Biochemist: The target is a transcriptional regulator from Stenotrophomonas, possibly just one domain of it: MSYEYRLVFDHASVARRVMQVLAADAACVGRQGADLWLKDPGLHSDADYDVRLTCEGECSLWLQVQLRSDYLHALLHDALDGASVLCHEEGNVSEAVTLRAVFCIR

The starting nanobody, numbered sequentially rather than by an antibody scheme, is: QVQLVETGGGLVQPGGSLKLSCAASGSISSLNNMGWYRQAPGKQRELVATMFRRGTIVSEDSVKGRFTISRDNAKNTVYLQMNSLKPEDTAVYYCNAAELAINAENYWGQGTQVTVSS

Predicted complex (target, then binder):
Amino acid sequence: MSYEYRLVFDHASVARRVMQVLAADAACVGRQGADLWLKDPGLHSDADYDVRLTCEGECSLWLQVQLRSDYLHALLHDALDGASVLCHEEGNVSEAVTLRAVFCIR
Amino acid sequence: QVQLVETGGGLVQPGGSLKLSCAASGSISSLNNMGWYRQAPGKQRELVATMFRRGTIVSEDSVKGRFTISRDNAKNTVYLQMNSLKPEDTAVYYCNAAELAINAENYWGQGTQVTVSS
Repeated sequence: MSYEYRLVFDHASVARRVMQVLAADAACVGRQGADLWLKDPGLHSDADYDVRLTCEGECSLWLQVQLRSDYLHALLHDALDGASVLCHEEGNVSEAVTLRAVFCIR
Repeated sequence: QVQLVETGGGLVQPGGSLKLSCAASGSISSLNNMGWYRQAPGKQRELVATMFRRGTIVSEDSVKGRFTISRDNAKNTVYLQMNSLKPEDTAVYYCNAAELAINAENYWGQGTQVTVSS
């Protein structure tokens, strides 16, 4: 099942850093402009991507998750480098979820 | 700009141990994840284990309990202690490192052969 989230950052520089760090990582299997296709390098899914990350606004990214990944969570968490992020499920603008809940199986 | 040098590969009997080392040099201003991938003949390169700068470890299920990854951030070196080696661990092991900087890059070593055979 595919889940969609909006990631909102304090500054455009954080969103840009996240995109650049993820695009450079071994998990990035495709990029078209502001759109990244990522696969967990330790999971061998048949999908074209496990996670897709797209620029939405200057301080926001659109995130699609088809397969939850400890690797991709750790990568994004470290790319934040201590910066704040708010994660909202599609259609649920009043509640934020944690970044860990987005990527990890409990 | 960053060079990765692997050492520690070799031939070992099943049940044996090896320790791989990978030292990063050059313009190493802000390495993030450092880790190990392997590629057996006719197979795709696969993650073995990686450690992120903040200490999170991600590893392949088939090596959990047998392989231990560690880092010395002061030396920009990552290690892979491989115990209870099996013939299916036979592969070329590659060091990988990625940066956290603006213009982040991803680096690979030349690889070191690990062969597990009786």

How does it sit?

Structural biologist: Every structure and binding outcome here is computed, not measured. In CDR1, N33 hydrogen-bonds to target D25 and Y71. CDR2 covers a target helix, with binder T50, F52 and V58 gathered around its Y71. In CDR3, L100 rests against target V21, D78 and A79, while the framework meets the target loop around P41.

Biochemist: What does N33A+T50W+L100V+I102Q do?

Structural biologist: It is predicted to impair binding severely. Alanine cannot make N33's hydrogen bonds, tryptophan may crowd target Y71, and valine shortens L100's reach. No reliable pose emerges, and the four effects cannot be separated.

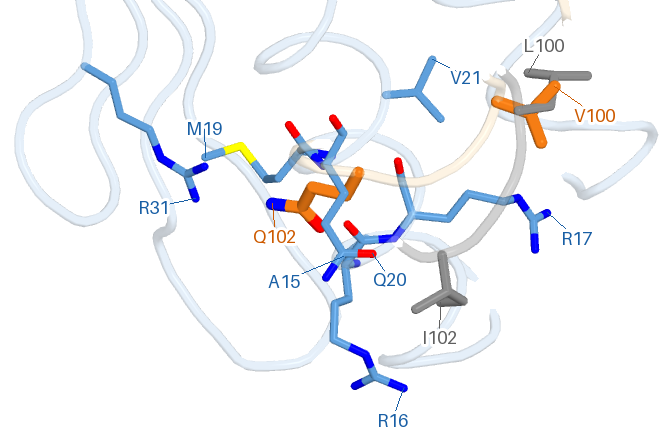
L100V+I102Q is overlaid on the earlier pose near target R17, Q20 and V21, with old side chains gray, new ones orange and target residues blue. Each close-up shows one of several predicted models, with close polar atoms joined by dashes; the discussion ignores those that don't recur across predictions.

Biochemist: And L100E alone?

Structural biologist: It comes out far behind in the prediction. Its placement is uncertain, but a carboxylate probably suits neither the nonpolar target V21 and A79 that leucine covers nor the acidic D78 beside them.

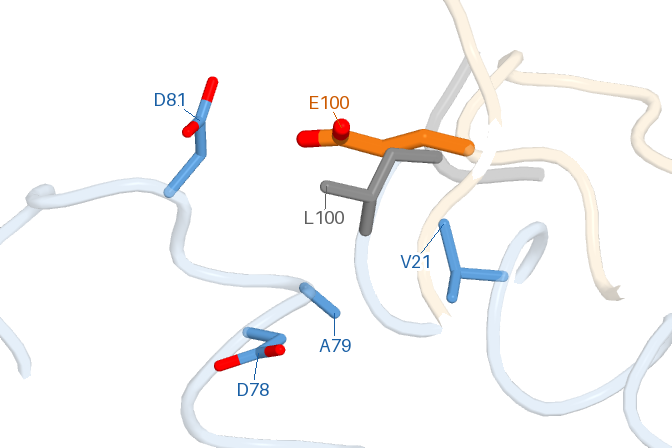
L100E is overlaid on the earlier pose beside target V21, D78, A79 and D81.

Biochemist: What about E105R?

Structural biologist: This is expected to enhance affinity, and the variant becomes the working design. Both side chains only graze target A24, so the contacts don't explain the gain.

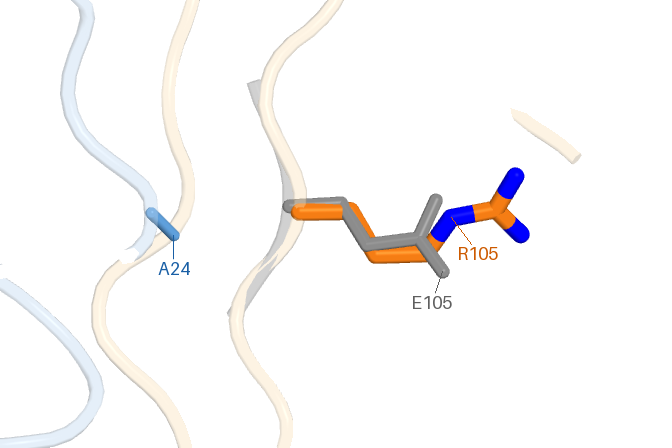
E105R is shown beside target A24.

Biochemist: Suppose we add F52K+R54K+E99F+N103Y.

Structural biologist: Expected affinity drops sharply, with no dependable pose. F52 lies against target Y71, A74, L75 and D78, a largely nonpolar surface that lysine would probably cover poorly. The other substitutions may also contribute.

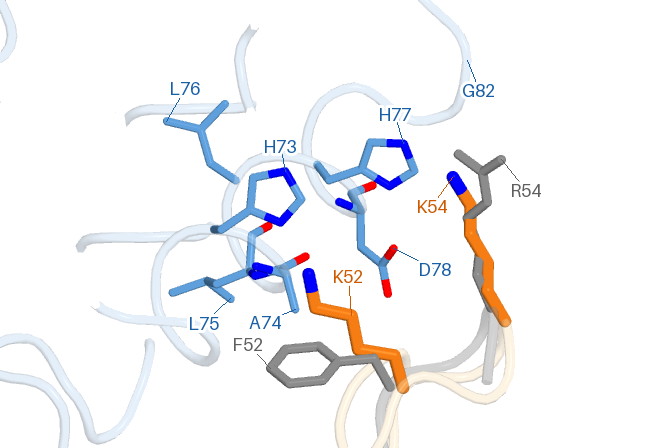
F52K+R54K is overlaid on the earlier pose near target A74, L75 and D78.

Biochemist: How does N106W fare?

Structural biologist: It is predicted to impair binding greatly. The asparagine just brushes target A24, D25 and A26. There may be no room for an indole there, though the variant cannot be placed well enough to tell.

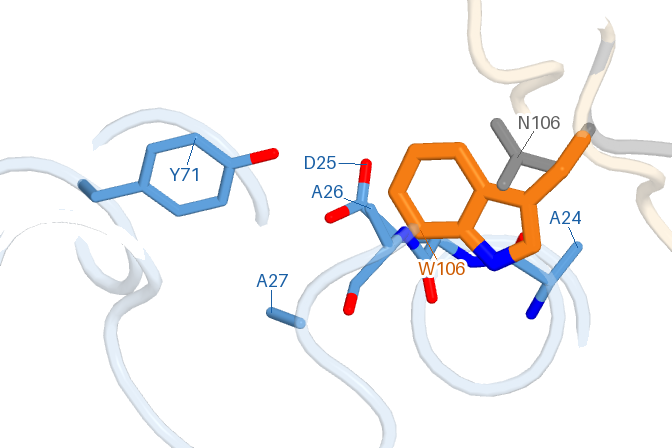
N106W is overlaid on the earlier pose beside target A24, D25 and A26.

Biochemist: And N33P+F52P+R54K+L100F?

Structural biologist: That falls far behind in the prediction and finds no convincing pose. The prolines remove N33's hydrogen-bonding amide and F52's ring, and could also distort both loops. No one substitution can be blamed.

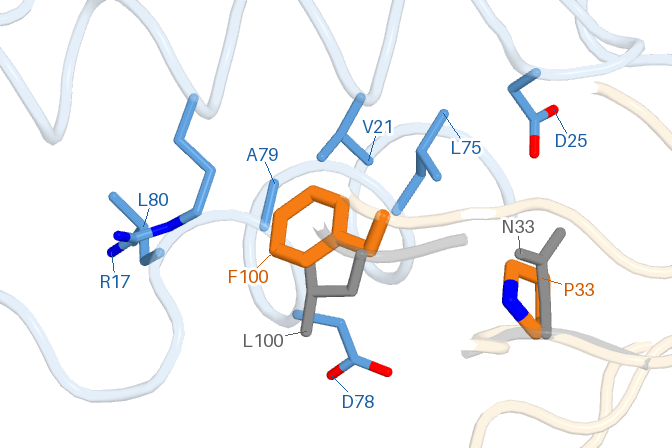
L100F+N33P is overlaid on the earlier pose near target V21, D25 and A79.

Biochemist: What happens with F52W+R54Y+A98G+A104V?

Structural biologist: It is expected to reduce affinity, though less drastically. Binder F52 and R54 already meet target D78, and binder A104 meets target V21. Bulkier replacements might disturb that fit, but the new geometry is unresolved.

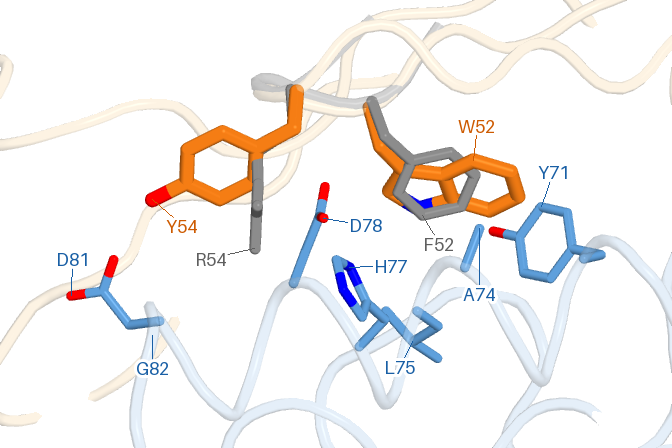
F52W+R54Y is overlaid on the earlier pose near target Y71, L75 and D78.

Biochemist: And F52W+T56H+I102T+R105H?

Structural biologist: Predicted binding suffers badly, and the pose is unclear. Binder F52 and T56 both lean on target A74, so enlarging them together may cause crowding. The variant also gives up R105.

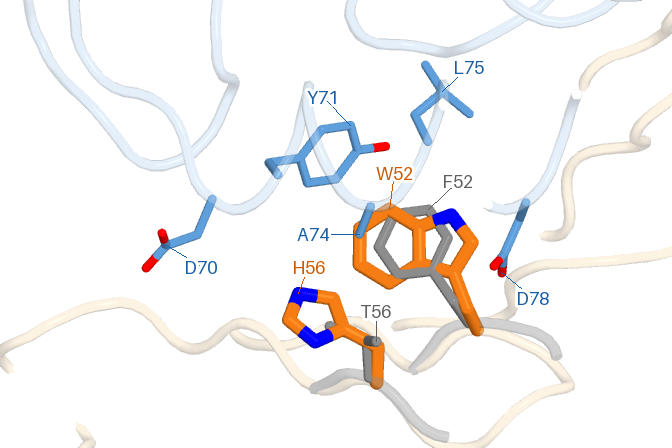
F52W+T56H is overlaid on the earlier pose near target Y71, A74 and L75.

Biochemist: What about N32L+A98G+A101G+R105E?

Structural biologist: It comes out ahead in the prediction and becomes the working design, with glutamate restored at 105. Where N32 only skims target L75 and D78, leucine settles against target V21 and D78, while binder L100 loses its V21 contact. G98 has no steady partner, and G101 lightly touches target R17, Q20 and V21. The new leucine packing is a plausible reason, but it isn't isolated.

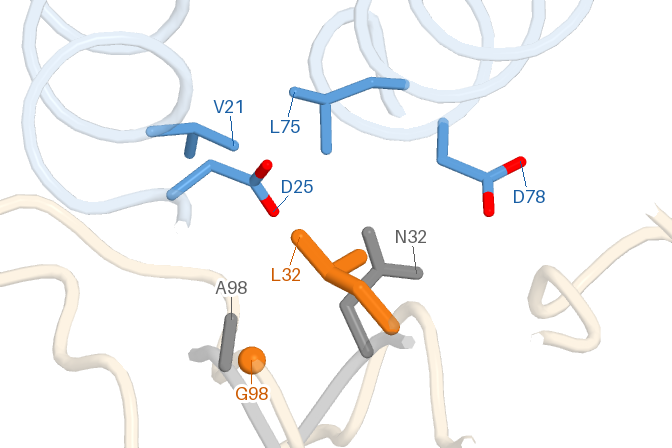
N32L+A98G is shown with target V21, D25, L75 and D78.

Biochemist: From there, what does R54E+V58F+L100I+G101P do?

Structural biologist: It is expected to reduce affinity steeply. In the working design, R54 forms a salt bridge with target D78, and glutamate would likely turn that attraction into repulsion. With three other substitutions and no trustworthy pose, this remains an inference.

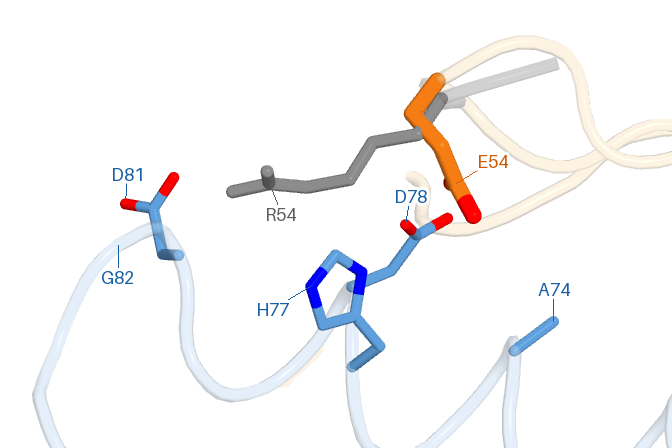
R54E is overlaid on the earlier pose near target H77, D78 and D81.

Biochemist: And N33S+L100F+E105Q+N106G?

Structural biologist: The prediction puts it far behind. S33 loses the hydrogen bonds to target D25 and Y71, and G106 gives up packing against target A24 and D25. F100 reaches target R17, and framework Y37 and L47 gain hydrogen bonds to target Y71 and P41 respectively, but these apparently don't compensate.

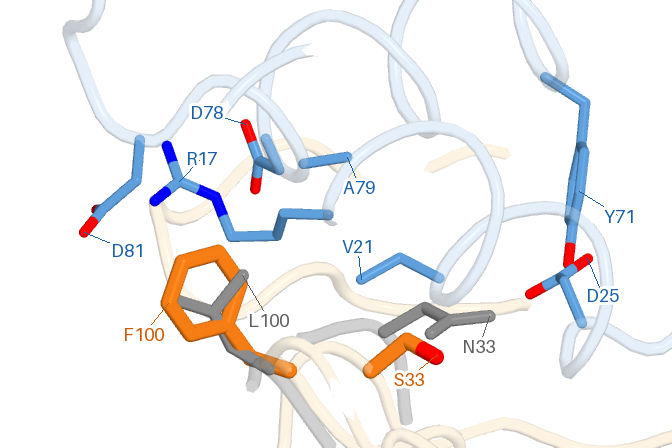
L100F+N33S is shown with target R17, D25, Y71 and A79.

Biochemist: What does N33S do by itself?

Structural biologist: It alone is predicted to impair binding severely. Serine makes no lasting target contact, although binder L47 again gains its backbone bond to target P41. Being polar seems insufficient: asparagine's longer amide can donate and accept hydrogen bonds while reaching both target D25 and Y71.

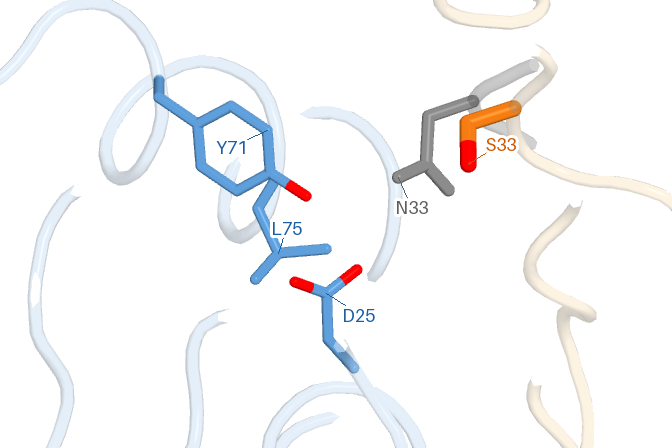
N33S is shown with target D25, Y71 and L75.

Biochemist: How about T50L+I102T?

Structural biologist: A large loss of affinity is expected, with no settled pose. T50 sits against target Y71, where leucine may be too long. I102 hardly meets target Q20, but its replacement could matter too.

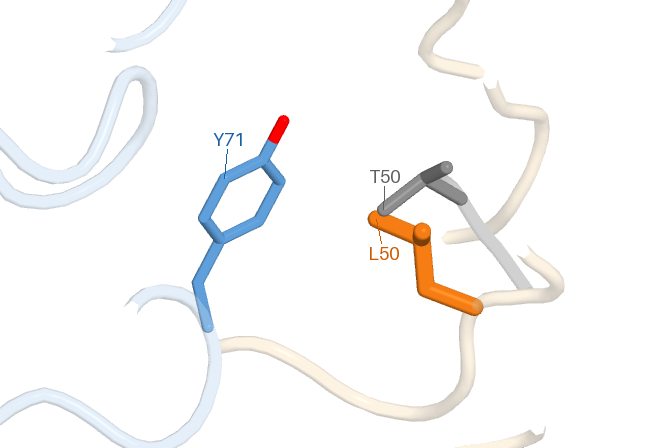
T50L is shown beside target Y71.

Biochemist: And N33Q+A104T?

Structural biologist: This pair comes out far behind in the prediction. Glutamine keeps the amide but may push it out of register with target D25 and Y71, while threonine adds a polar branch against target V21. Without a reliable pose, either could be responsible.

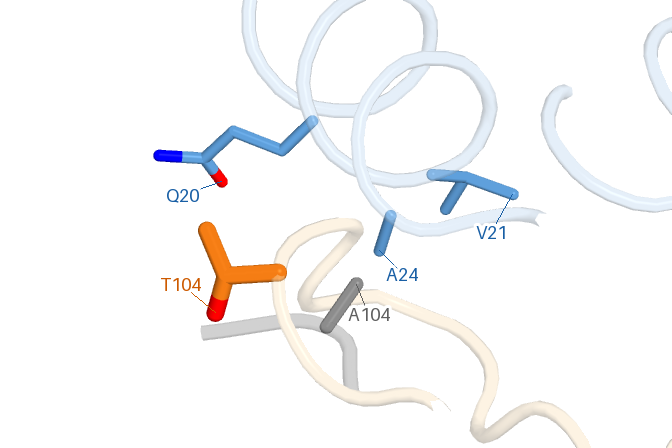
A104T is overlaid on the earlier pose near target Q20, V21 and A24.

Biochemist: What about N33L+L100N+I102M+A104G?

Structural biologist: Binding is predicted to weaken greatly, and the placement is doubtful. Leucine cannot reproduce N33's hydrogen bonds, asparagine replaces a nonpolar contact with target A79, and glycine removes the methyl against target V21. Any of these could contribute.

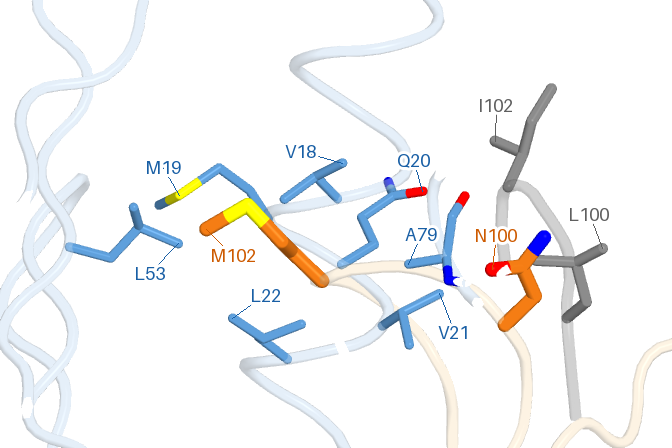
I102M+L100N is overlaid on the earlier pose near target Q20, V21, D78 and A79.

Biochemist: And M34I+I102L?

Structural biologist: It is predicted to improve binding, and both substitutions are kept. I102 only grazes target Q20, whereas leucine lies against target R16 and R17, presumably along their aliphatic stems. Framework Y37, E46 and L47 gain hydrogen bonds to target Y71, H44 and P41 respectively. Position 34 has no steady target contact either way, but could act indirectly, so the credit belongs to the pair.

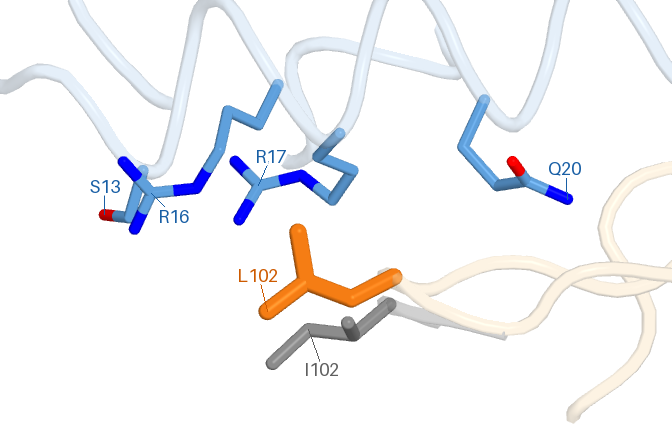
I102L is shown with target S13, R16, R17 and Q20.

Biochemist: Which design is best overall?

Structural biologist: That one, carrying N32L+M34I+A98G+A101G+I102L. It comes out far ahead of the start in the prediction, with a confidently modelled interface: QVQLVETGGGLVQPGGSLKLSCAASGSISSLLNIGWYRQAPGKQRELVATMFRRGTIVSEDSVKGRFTISRDNAKNTVYLQMNSLKPEDTAVYYCNAGELGLNAENYWGQGTQVTVSS

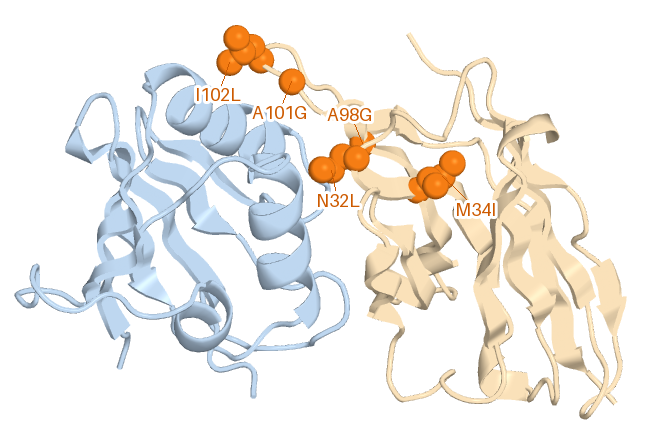
The whole complex shows the target in pale blue and the binder in pale orange, with side chains that differ from the start as orange spheres.

Biochemist: So what does this target want from a binder?

Structural biologist: The predictions favor asparagine at binder position 33, hydrogen-bonded to target D25, and leucine at 100, against target A79 and D81. They favor keeping F52's ring and the compact T50, T56 and V58 on the helix bearing target Y71, with binder R53 and R54 near its acidic end, target D78 and D81. Leucines at 32 and 102 accompany predicted gains, though neither is tested alone. A small A104 fits against target V21, and N106 against target D25, while framework Y37, E46 and L47 hold the target's P41 to H44 loop.

The clearest things to avoid, from single substitutions, are serine at 33, glutamate at 100 and tryptophan at 106. More tentatively, the predictions disfavor any other replacement of N33, extra bulk or proline on the CDR2 contact face, and an acid at 54.